Editing a minibinder against a DUF4019 domain-containing protein

The target is a DUF4019 domain-containing protein from Erythrobacteraceae.

Target sequence: MISRVLLAVFGAFALAACNPMENLEQSEARIAQYEKAYSSGNSDALWRLSGEKLREVTPREDFDNLVTVFSSRLGKIESSERSSFNVNSNNGVTQTVIVMNTEFEQGQGTQTYTFFGNGEDMQLVGWNVDSARLAVTVDDLKAVEDVRGEAAAE

Starting binder sequence: SESFRRLRRLIKRVANLNSALKKFPGFPGGAPAILRVYLLQILEAAKTEPDEVLSKMIDKAERRFRQAKAAMEEAGIKPVEDQ

The predicted pose of the binder on its target:
């Protein structure tokens, strides 16, 4: 009795948790929606598509500001292609991480999407963009010193 | 000058946050991206704003970094590089 119930529960759990292609398909569908919302300039849609854990740690004003900066420095997404896919199950939690090589209007970058959970419980908990257009460089730091030194000399 | 040394210390705090962000590109809640945006805004403001304004902006960025890191650890979410 218990063995048959455990096998059925384990089998269903194993299919959902040990089927990385299902996680990949679901994640890519979520990413496509997110990218469309971004390129449409729809910060409200991006916020609604973000999971509860992302929203808990991210004040709405900061999120809107991030979207504004991404749009102004990178422009719209022209294309993206998955460069990596990783599914881990730690502490009873499934984490799916997708990296997308992304061509923006203003330059190339990478997007990292982090999902928590499986199936209908899957939620987006992280969205990161890395690009030379967003980098803080040594030249940026030096430029501040030059401008402040030039103003002081006047 | 003392004013310039004070500015350089503030800029060093920005550089330290930037370096810390590079270690954790997969932080949840978009924290690395949000903090990078803060750093860009701080550097733009640093060209014209008083050191007190910069210090408050940097305090906010450092607080957000600690909050994001704590939230990740509590949620059991791991950066990609740390697996």

All structures and binding effects described here come from computation, with no measurement behind them.

The first step is A31M, and in this variant predicted recognition of the target is intact. The binder's Ala31, in helix 2, has no steady target contact, and the longer methionine only grazes the target's Val57, apparently too lightly to matter here. The parent, meaning the best design so far, remains the starting binder.

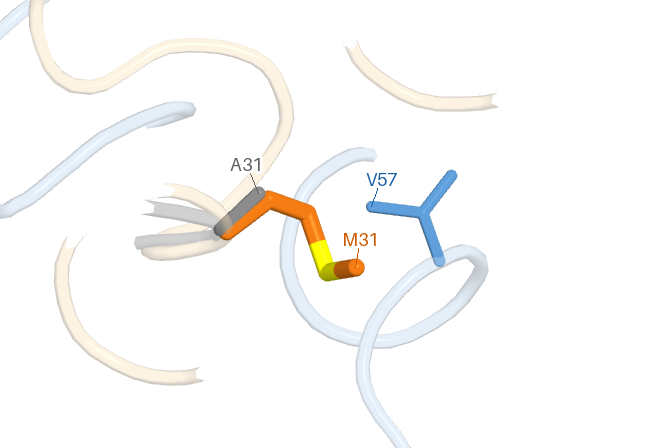
A31M beside the target's Val57, with the old side chain in gray, the new one in orange and the target's residues in blue. Throughout, dashed lines are the polar contacts of just the one model drawn; some don't hold up in repeat predictions, and the text doesn't count them.

With P32Q, the next position in helix 2, modelled binding is unaffected. Proline and glutamine both just brush the target's Asn128, so the new amide finds no hydrogen-bonding partner on the target. The binder's Arg64 gains a hydrogen bond to the backbone of target Val57, without evident benefit. The parent stays.

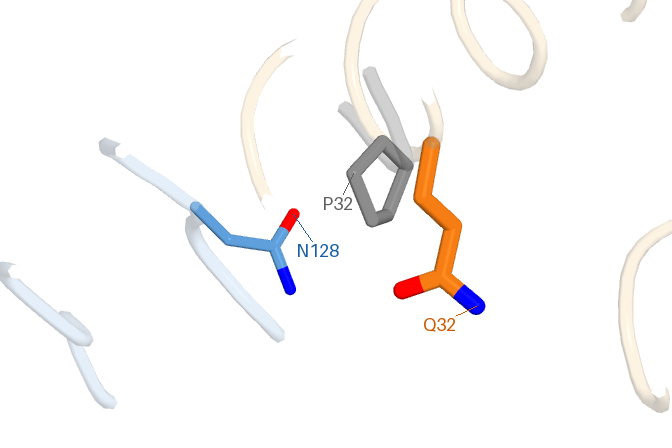
P32Q beside the target's Asn128.

The binder bearing K78S is predicted to engage the target as tightly as the parent does. Neither lysine nor serine at this loop position makes steady target contact, which probably explains why the charge is dispensable. The edit is not kept.

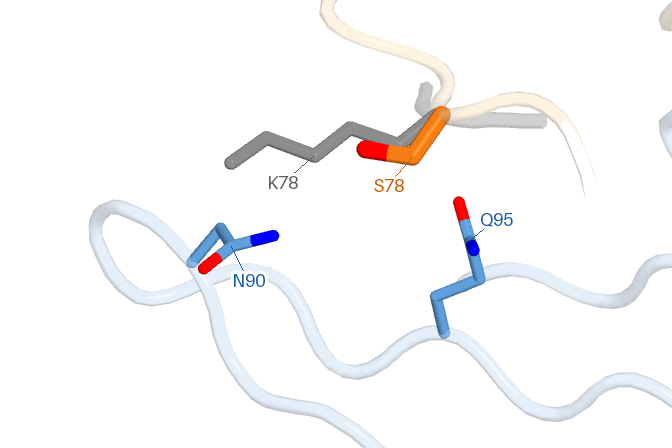
K78S with the target's Asn90 and Gln95.

Relative to the parent, the combination of L7W, L40E and L43M seems in the model to disfavor complex formation. In the parent, Leu7 of helix 1 lies against target Arg148. In helix 2, Leu40 rests on target Arg73, Leu134 and Val136, and Leu43 on target Val136, Leu141 and Val144. The variant cannot be placed reliably on the target, so its contacts are unknown. Burying a glutamate in a largely nonpolar patch could be costly, even near an arginine, but no single edit can be blamed. All three are dropped.

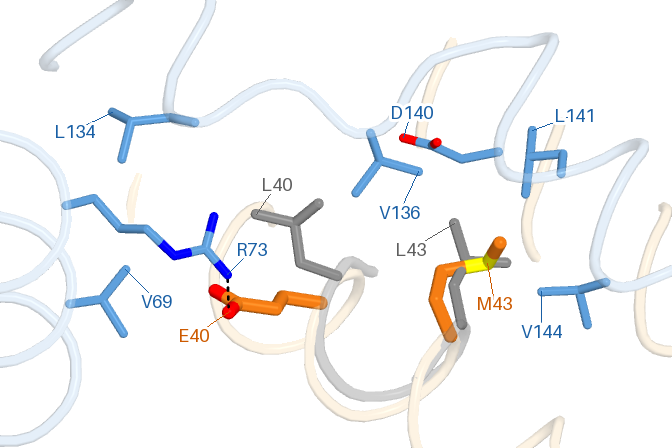
L43M and L40E among target residues including Arg73, Leu134, Val136, Leu141 and Val144.

In the variant with L7Y, P28M and K60N, predicted recognition is poorer. Besides changing Leu7, this step replaces a loop proline that sits against target Val125 and a helix 3 lysine that forms a salt bridge with target Asp62. Again the model settles on no trustworthy arrangement. Both this step and the previous one put a large aromatic ring at binder position 7, which is suggestive, but lost loop rigidity or lost charge could also be responsible. The parent stands.

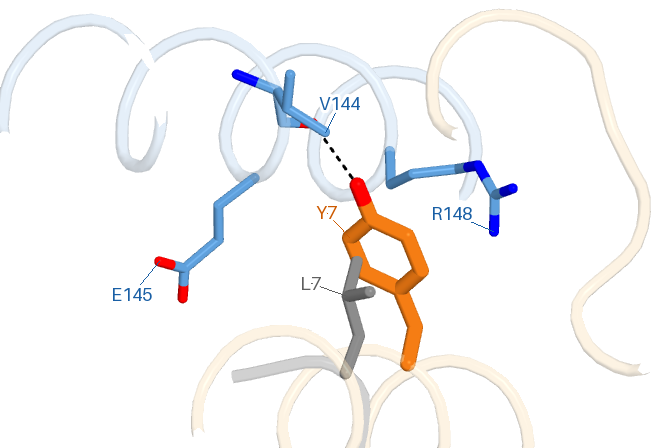
L7Y near the target's Val144, Glu145 and Arg148.

As for Q83N, computed binding is unaffected. The edit shortens the binder's last side chain while keeping its amide, and neither version holds a contact with the target. It is not carried forward.

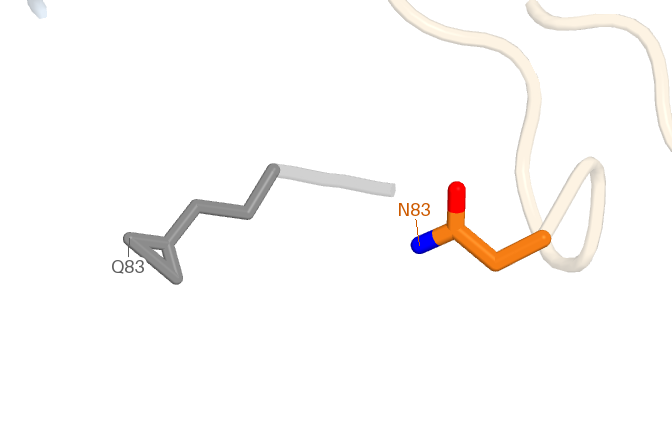
Q83N, with the old binder laid onto the new pose and no target residue close enough to draw.

The binder bearing F27H, A33I and I77L is expected to engage the target about as tightly as the parent. The two loop edits remove only faint contacts, those of binder Phe27 with target Gly126 and of binder Ile77 with target Gln95 and Phe116. In helix 2, Ile33 keeps alanine's packing against target Leu66 and Phe70 but loses the hydrogen bond from its backbone to target Asn128. Elsewhere, binder Val37 and Leu40 gain contact with target Asn65 and Val69 respectively, and binder Lys60 pairs with target Glu61. Gains and losses may cancel, and the parent is retained.

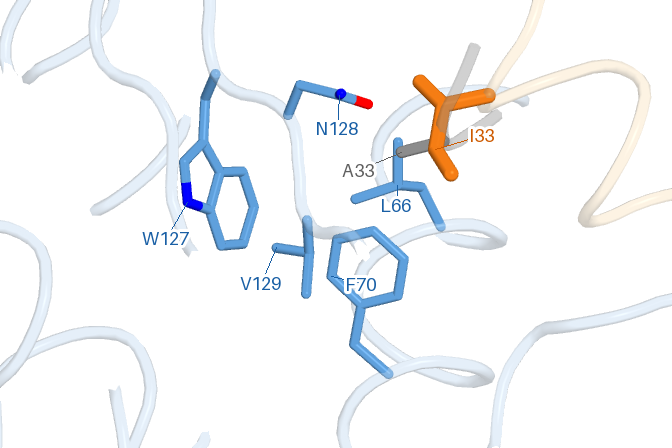
A33I among the target's Leu66, Phe70, Trp127, Asn128 and Val129.

Relative to the parent, G30A is predicted to favor complex formation. The binder's Gly30, in the loop before helix 2, lightly touches target Leu66, Val125, Gly126 and Trp127, and alanine is just as lightly in contact with target Thr58, Leu66 and Trp127. The more telling change is next door, where binder Gly29 gives up a hydrogen bond to target Thr58 and gains a backbone-to-backbone bond with Trp127. Alanine allows fewer conformations than glycine, so it may hold the loop in a shape that pairs with the target's strand. This variant becomes the parent.

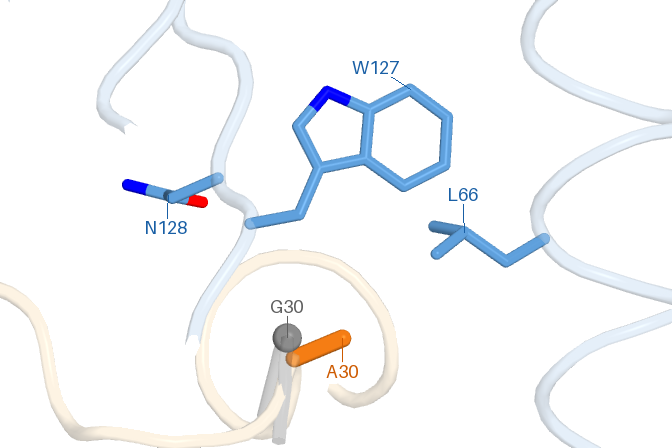
G30A beside the target's Leu66, Trp127 and Asn128.

In the F4M variant, modelled recognition is intact. Phe4, early in the binder's helix 1, lies against target Glu145 and Gly149, while methionine lies against Arg148 and Gly149. A flexible nonpolar chain appears to serve as well as the ring, and the parent is unchanged.

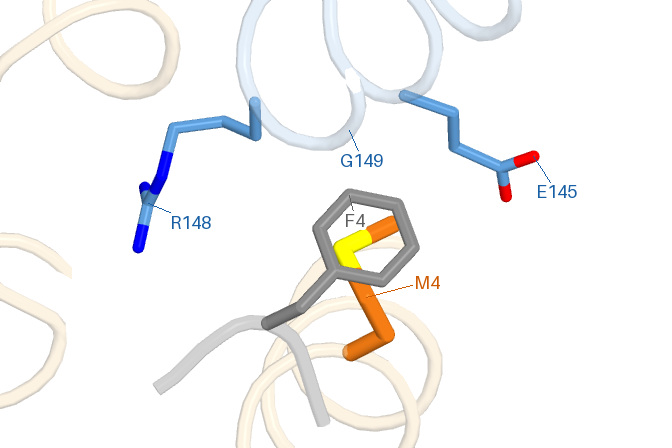
F4M beside the target's Glu145, Arg148 and Gly149.

With A33N, predicted binding is unaffected. The binder's new asparagine keeps alanine's contacts with target Leu66 and Phe70, packs against and hydrogen bonds to target Asn128, and also bonds to the backbone of target Val129. Meanwhile binder Leu43 loses contact with target Asp140. An amide must shed water to make such bonds, which may be why they bring no net gain. The edit is set aside.

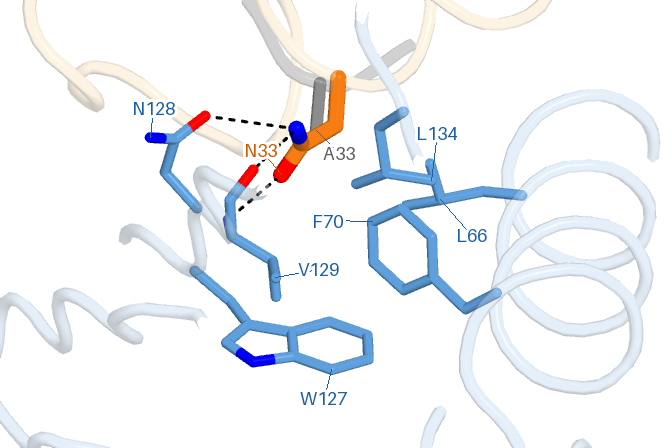
A33N among target residues including Leu66, Phe70, Asn128 and Val129.

The binder bearing A15K is computed to engage the target as tightly as the parent. Ala15 in helix 1 scarcely reaches target Leu141, whereas lysine packs against it, presumably through its hydrocarbon stem. Binder Tyr38, however, loses its packing against target Asp62, perhaps offsetting the gain. The parent stays.

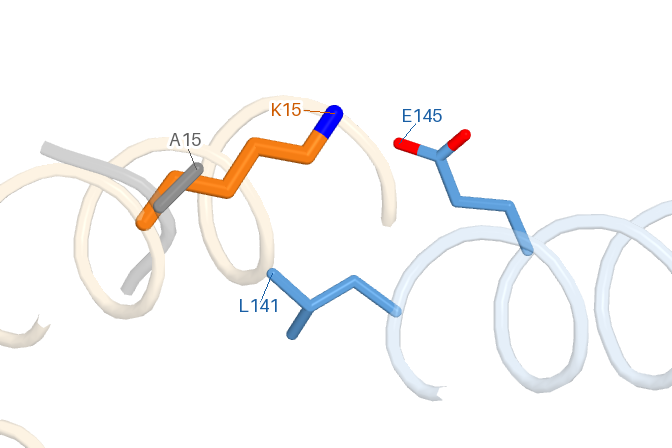
A15K near the target's Leu141 and Glu145.

Relative to the parent, which now carries Ala30, A31M is predicted to favor complex formation strongly. As before, the methionine only grazes target Val57, where alanine had no steady contact. The larger changes are in the binder's helix 1: Phe4 gains target Leu141 and Val144, and Leu7 moves from target Arg148 to Leu141. In exchange, binder Ile11 loses target Val144, and binder Asn18 loses its bond to the backbone of target Val136. The methionine's own contact does not explain so large a gain. Since the same edit was neutral beside Gly30, the two neighbors may cooperate in seating the binder. The variant becomes the parent.

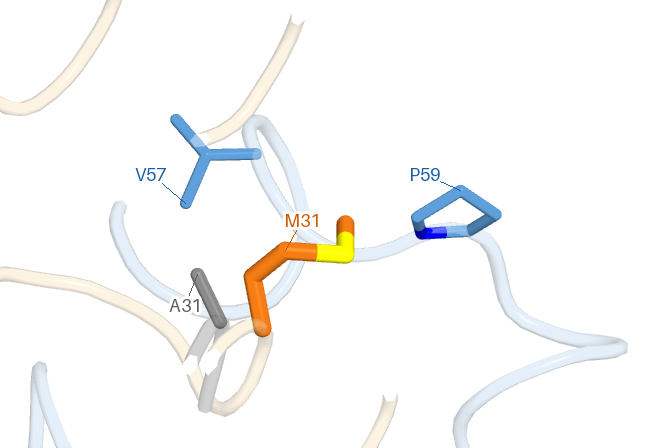
A31M near the target's Val57 and Pro59.

In the variant with R8K, A33N and K47P, predicted recognition is better. In the binder's helix 1, Lys8 keeps arginine's packing against target Val138 and Leu141 but lacks its salt bridge to Glu145. In this parent, Ala33 touches target Phe70 and bonds through its backbone to Asn128. Asparagine instead packs against target Leu66, Phe70, Asn128 and Val129, and bonds to the Val129 backbone, a bond that binder Arg36 gives up. Pro47, in the loop after helix 2, touches target Val144 as lysine did and may stiffen that loop, while binder Leu43 loses Val144. A33N alone was neutral in an earlier parent, so the credit belongs to the group. All three edits are carried forward.

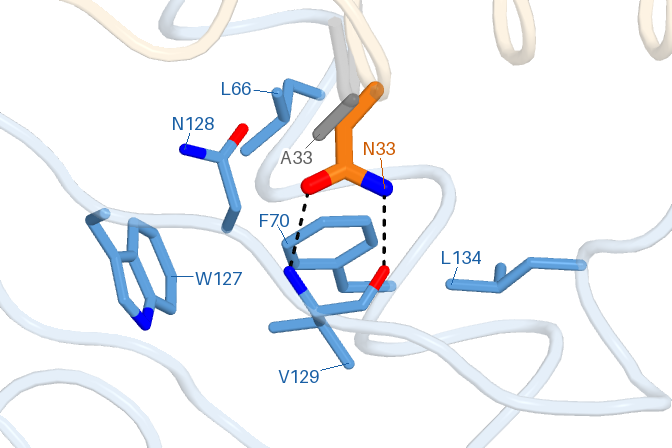
A33N with target residues including Leu66, Phe70, Asn128 and Val129.

With Y38M, predicted binding suffers greatly. Tyr38, in the binder's helix 2, both packs against target Asp62 and hydrogen bonds to it. Methionine has no hydroxyl to offer the carboxylate and hardly touches it. The binder shifts on the target, with its Phe4 leaving target Leu141, Val144 and Arg148 for Gly149, and its Leu7 and Ile11 regaining their old partners, target Arg148 and Val144. This single edit suggests that the tyrosine anchors the whole arrangement. It is rejected.

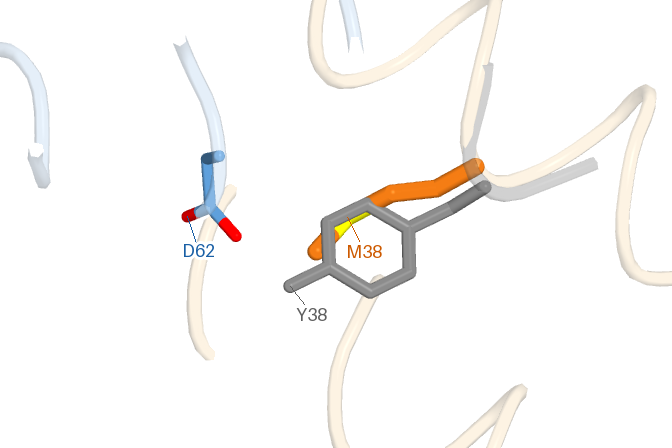
Y38M beside the target's Asp62.

The binder bearing M72A is expected to engage the target as tightly as the parent. This helix 3 position has no steady target contact with either residue, so trimming it plausibly leaves the interface alone. The parent is retained.

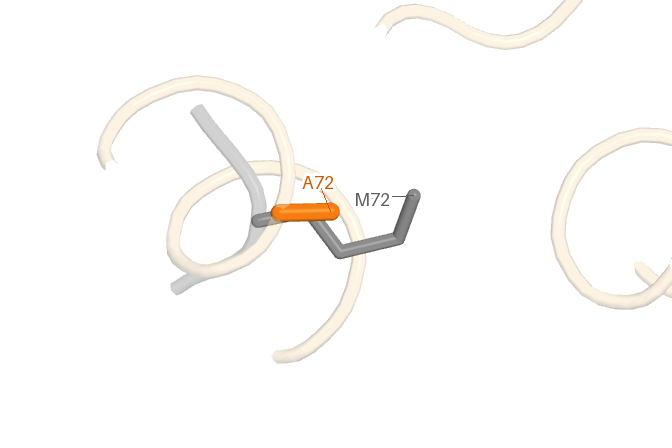
M72A, with no target residue close enough to draw.

Relative to the parent, F4I seems in the model to leave complex formation unaffected. The binder's Phe4 by now spans target Leu141, Val144, Glu145, Arg148 and Glu150, and the smaller isoleucine keeps only Glu145 and Arg148. Binder Leu43 and Ala46 gain packing against target Val136 and Val144 respectively, which may compensate. The edit is not adopted.

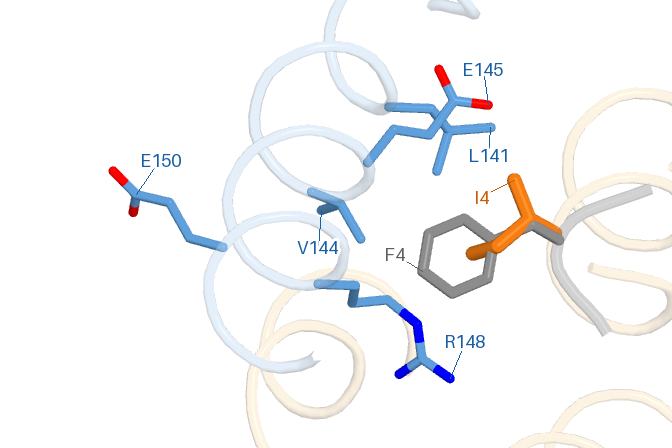
F4I with the target's Leu141, Val144, Glu145, Arg148 and Glu150.

In the variant with L7V, K12E and A46L, predicted recognition is far poorer. In the binder's helix 1, Val7 touches target Arg148 in place of Leu141, and Glu12 loses the contact that lysine made with target Val138. At the end of helix 2, Leu46 keeps alanine's backbone bond to target Arg148 and adds packing against Val144. The binder shifts, its Phe4 losing target Leu141 and Val144 and its Lys8 losing Val138, although its Ile11 gains Val144 and Glu145. A shorter side chain, a reversed charge near an acidic target helix and added bulk could each unseat helix 1, and this step cannot separate them. None is kept.

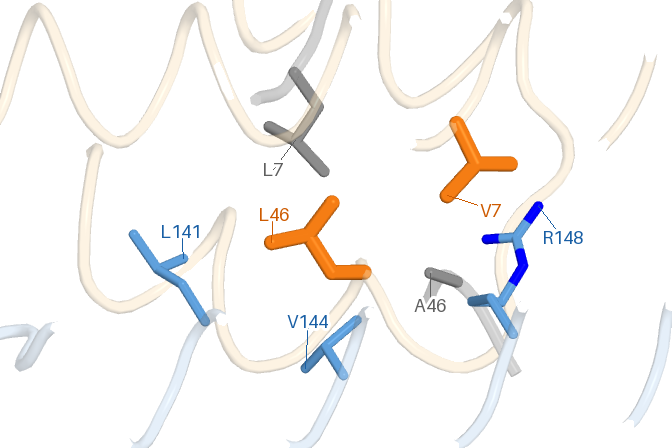
A46L and L7V near the target's Leu141, Val144 and Arg148, with the old binder laid onto the new pose.

The best design overall carries R8K, G30A, A31M, A33N and K47P. It is predicted to bind far better than the starting binder, with a confidently modelled interface.

Final binder sequence: SESFRRLKRLIKRVANLNSALKKFPGFPGAMPNILRVYLLQILEAAPTEPDEVLSKMIDKAERRFRQAKAAMEEAGIKPVEDQ

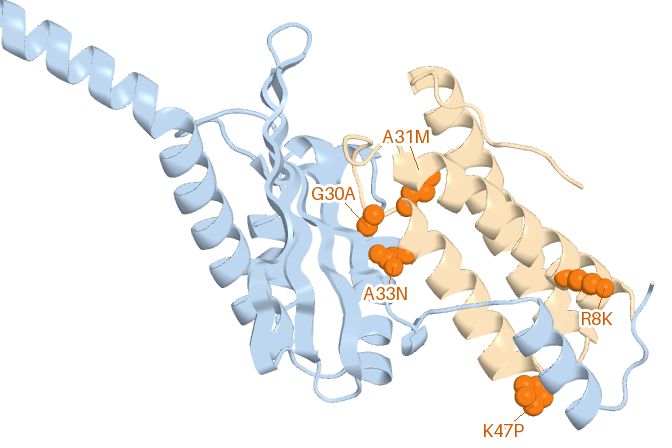
The whole final complex, with the target in pale blue, the binder in pale orange and the side chains that differ from the start as orange spheres.

The predictions favor a binder that covers the target's nonpolar patch around Leu134, Val136, Val138, Leu141 and Val144 with hydrocarbon. Binder Phe4, Leu7, Ile11, Leu39, Leu40, Leu43 and Pro47 supply it, helped by Lys8 and Lys12. Position 4 accepts other sizable nonpolar residues, whereas every variant that replaced Leu7 fared worse, though always alongside other edits.

At the target's acidic Glu61 and Asp62, the predictions favor hydrogen-bond donors and positive charge, above all binder Tyr38, with Lys60 and Arg64 nearby. Along the target's strand from Val125 to Val129, they favor backbone pairing through binder Gly29, followed by Ala30 and Met31 together. Binder position 33 tolerates alanine, isoleucine or asparagine against target Leu66 and Phe70, and edits at the non-contacting binder positions 72, 78 and 83 make little difference. The clearest thing to avoid is losing the tyrosine's ring and hydroxyl at position 38. Acidic residues at binder positions 12 and 40 and added bulk at 46 also deserve caution, although the evidence against them comes only from combined edits.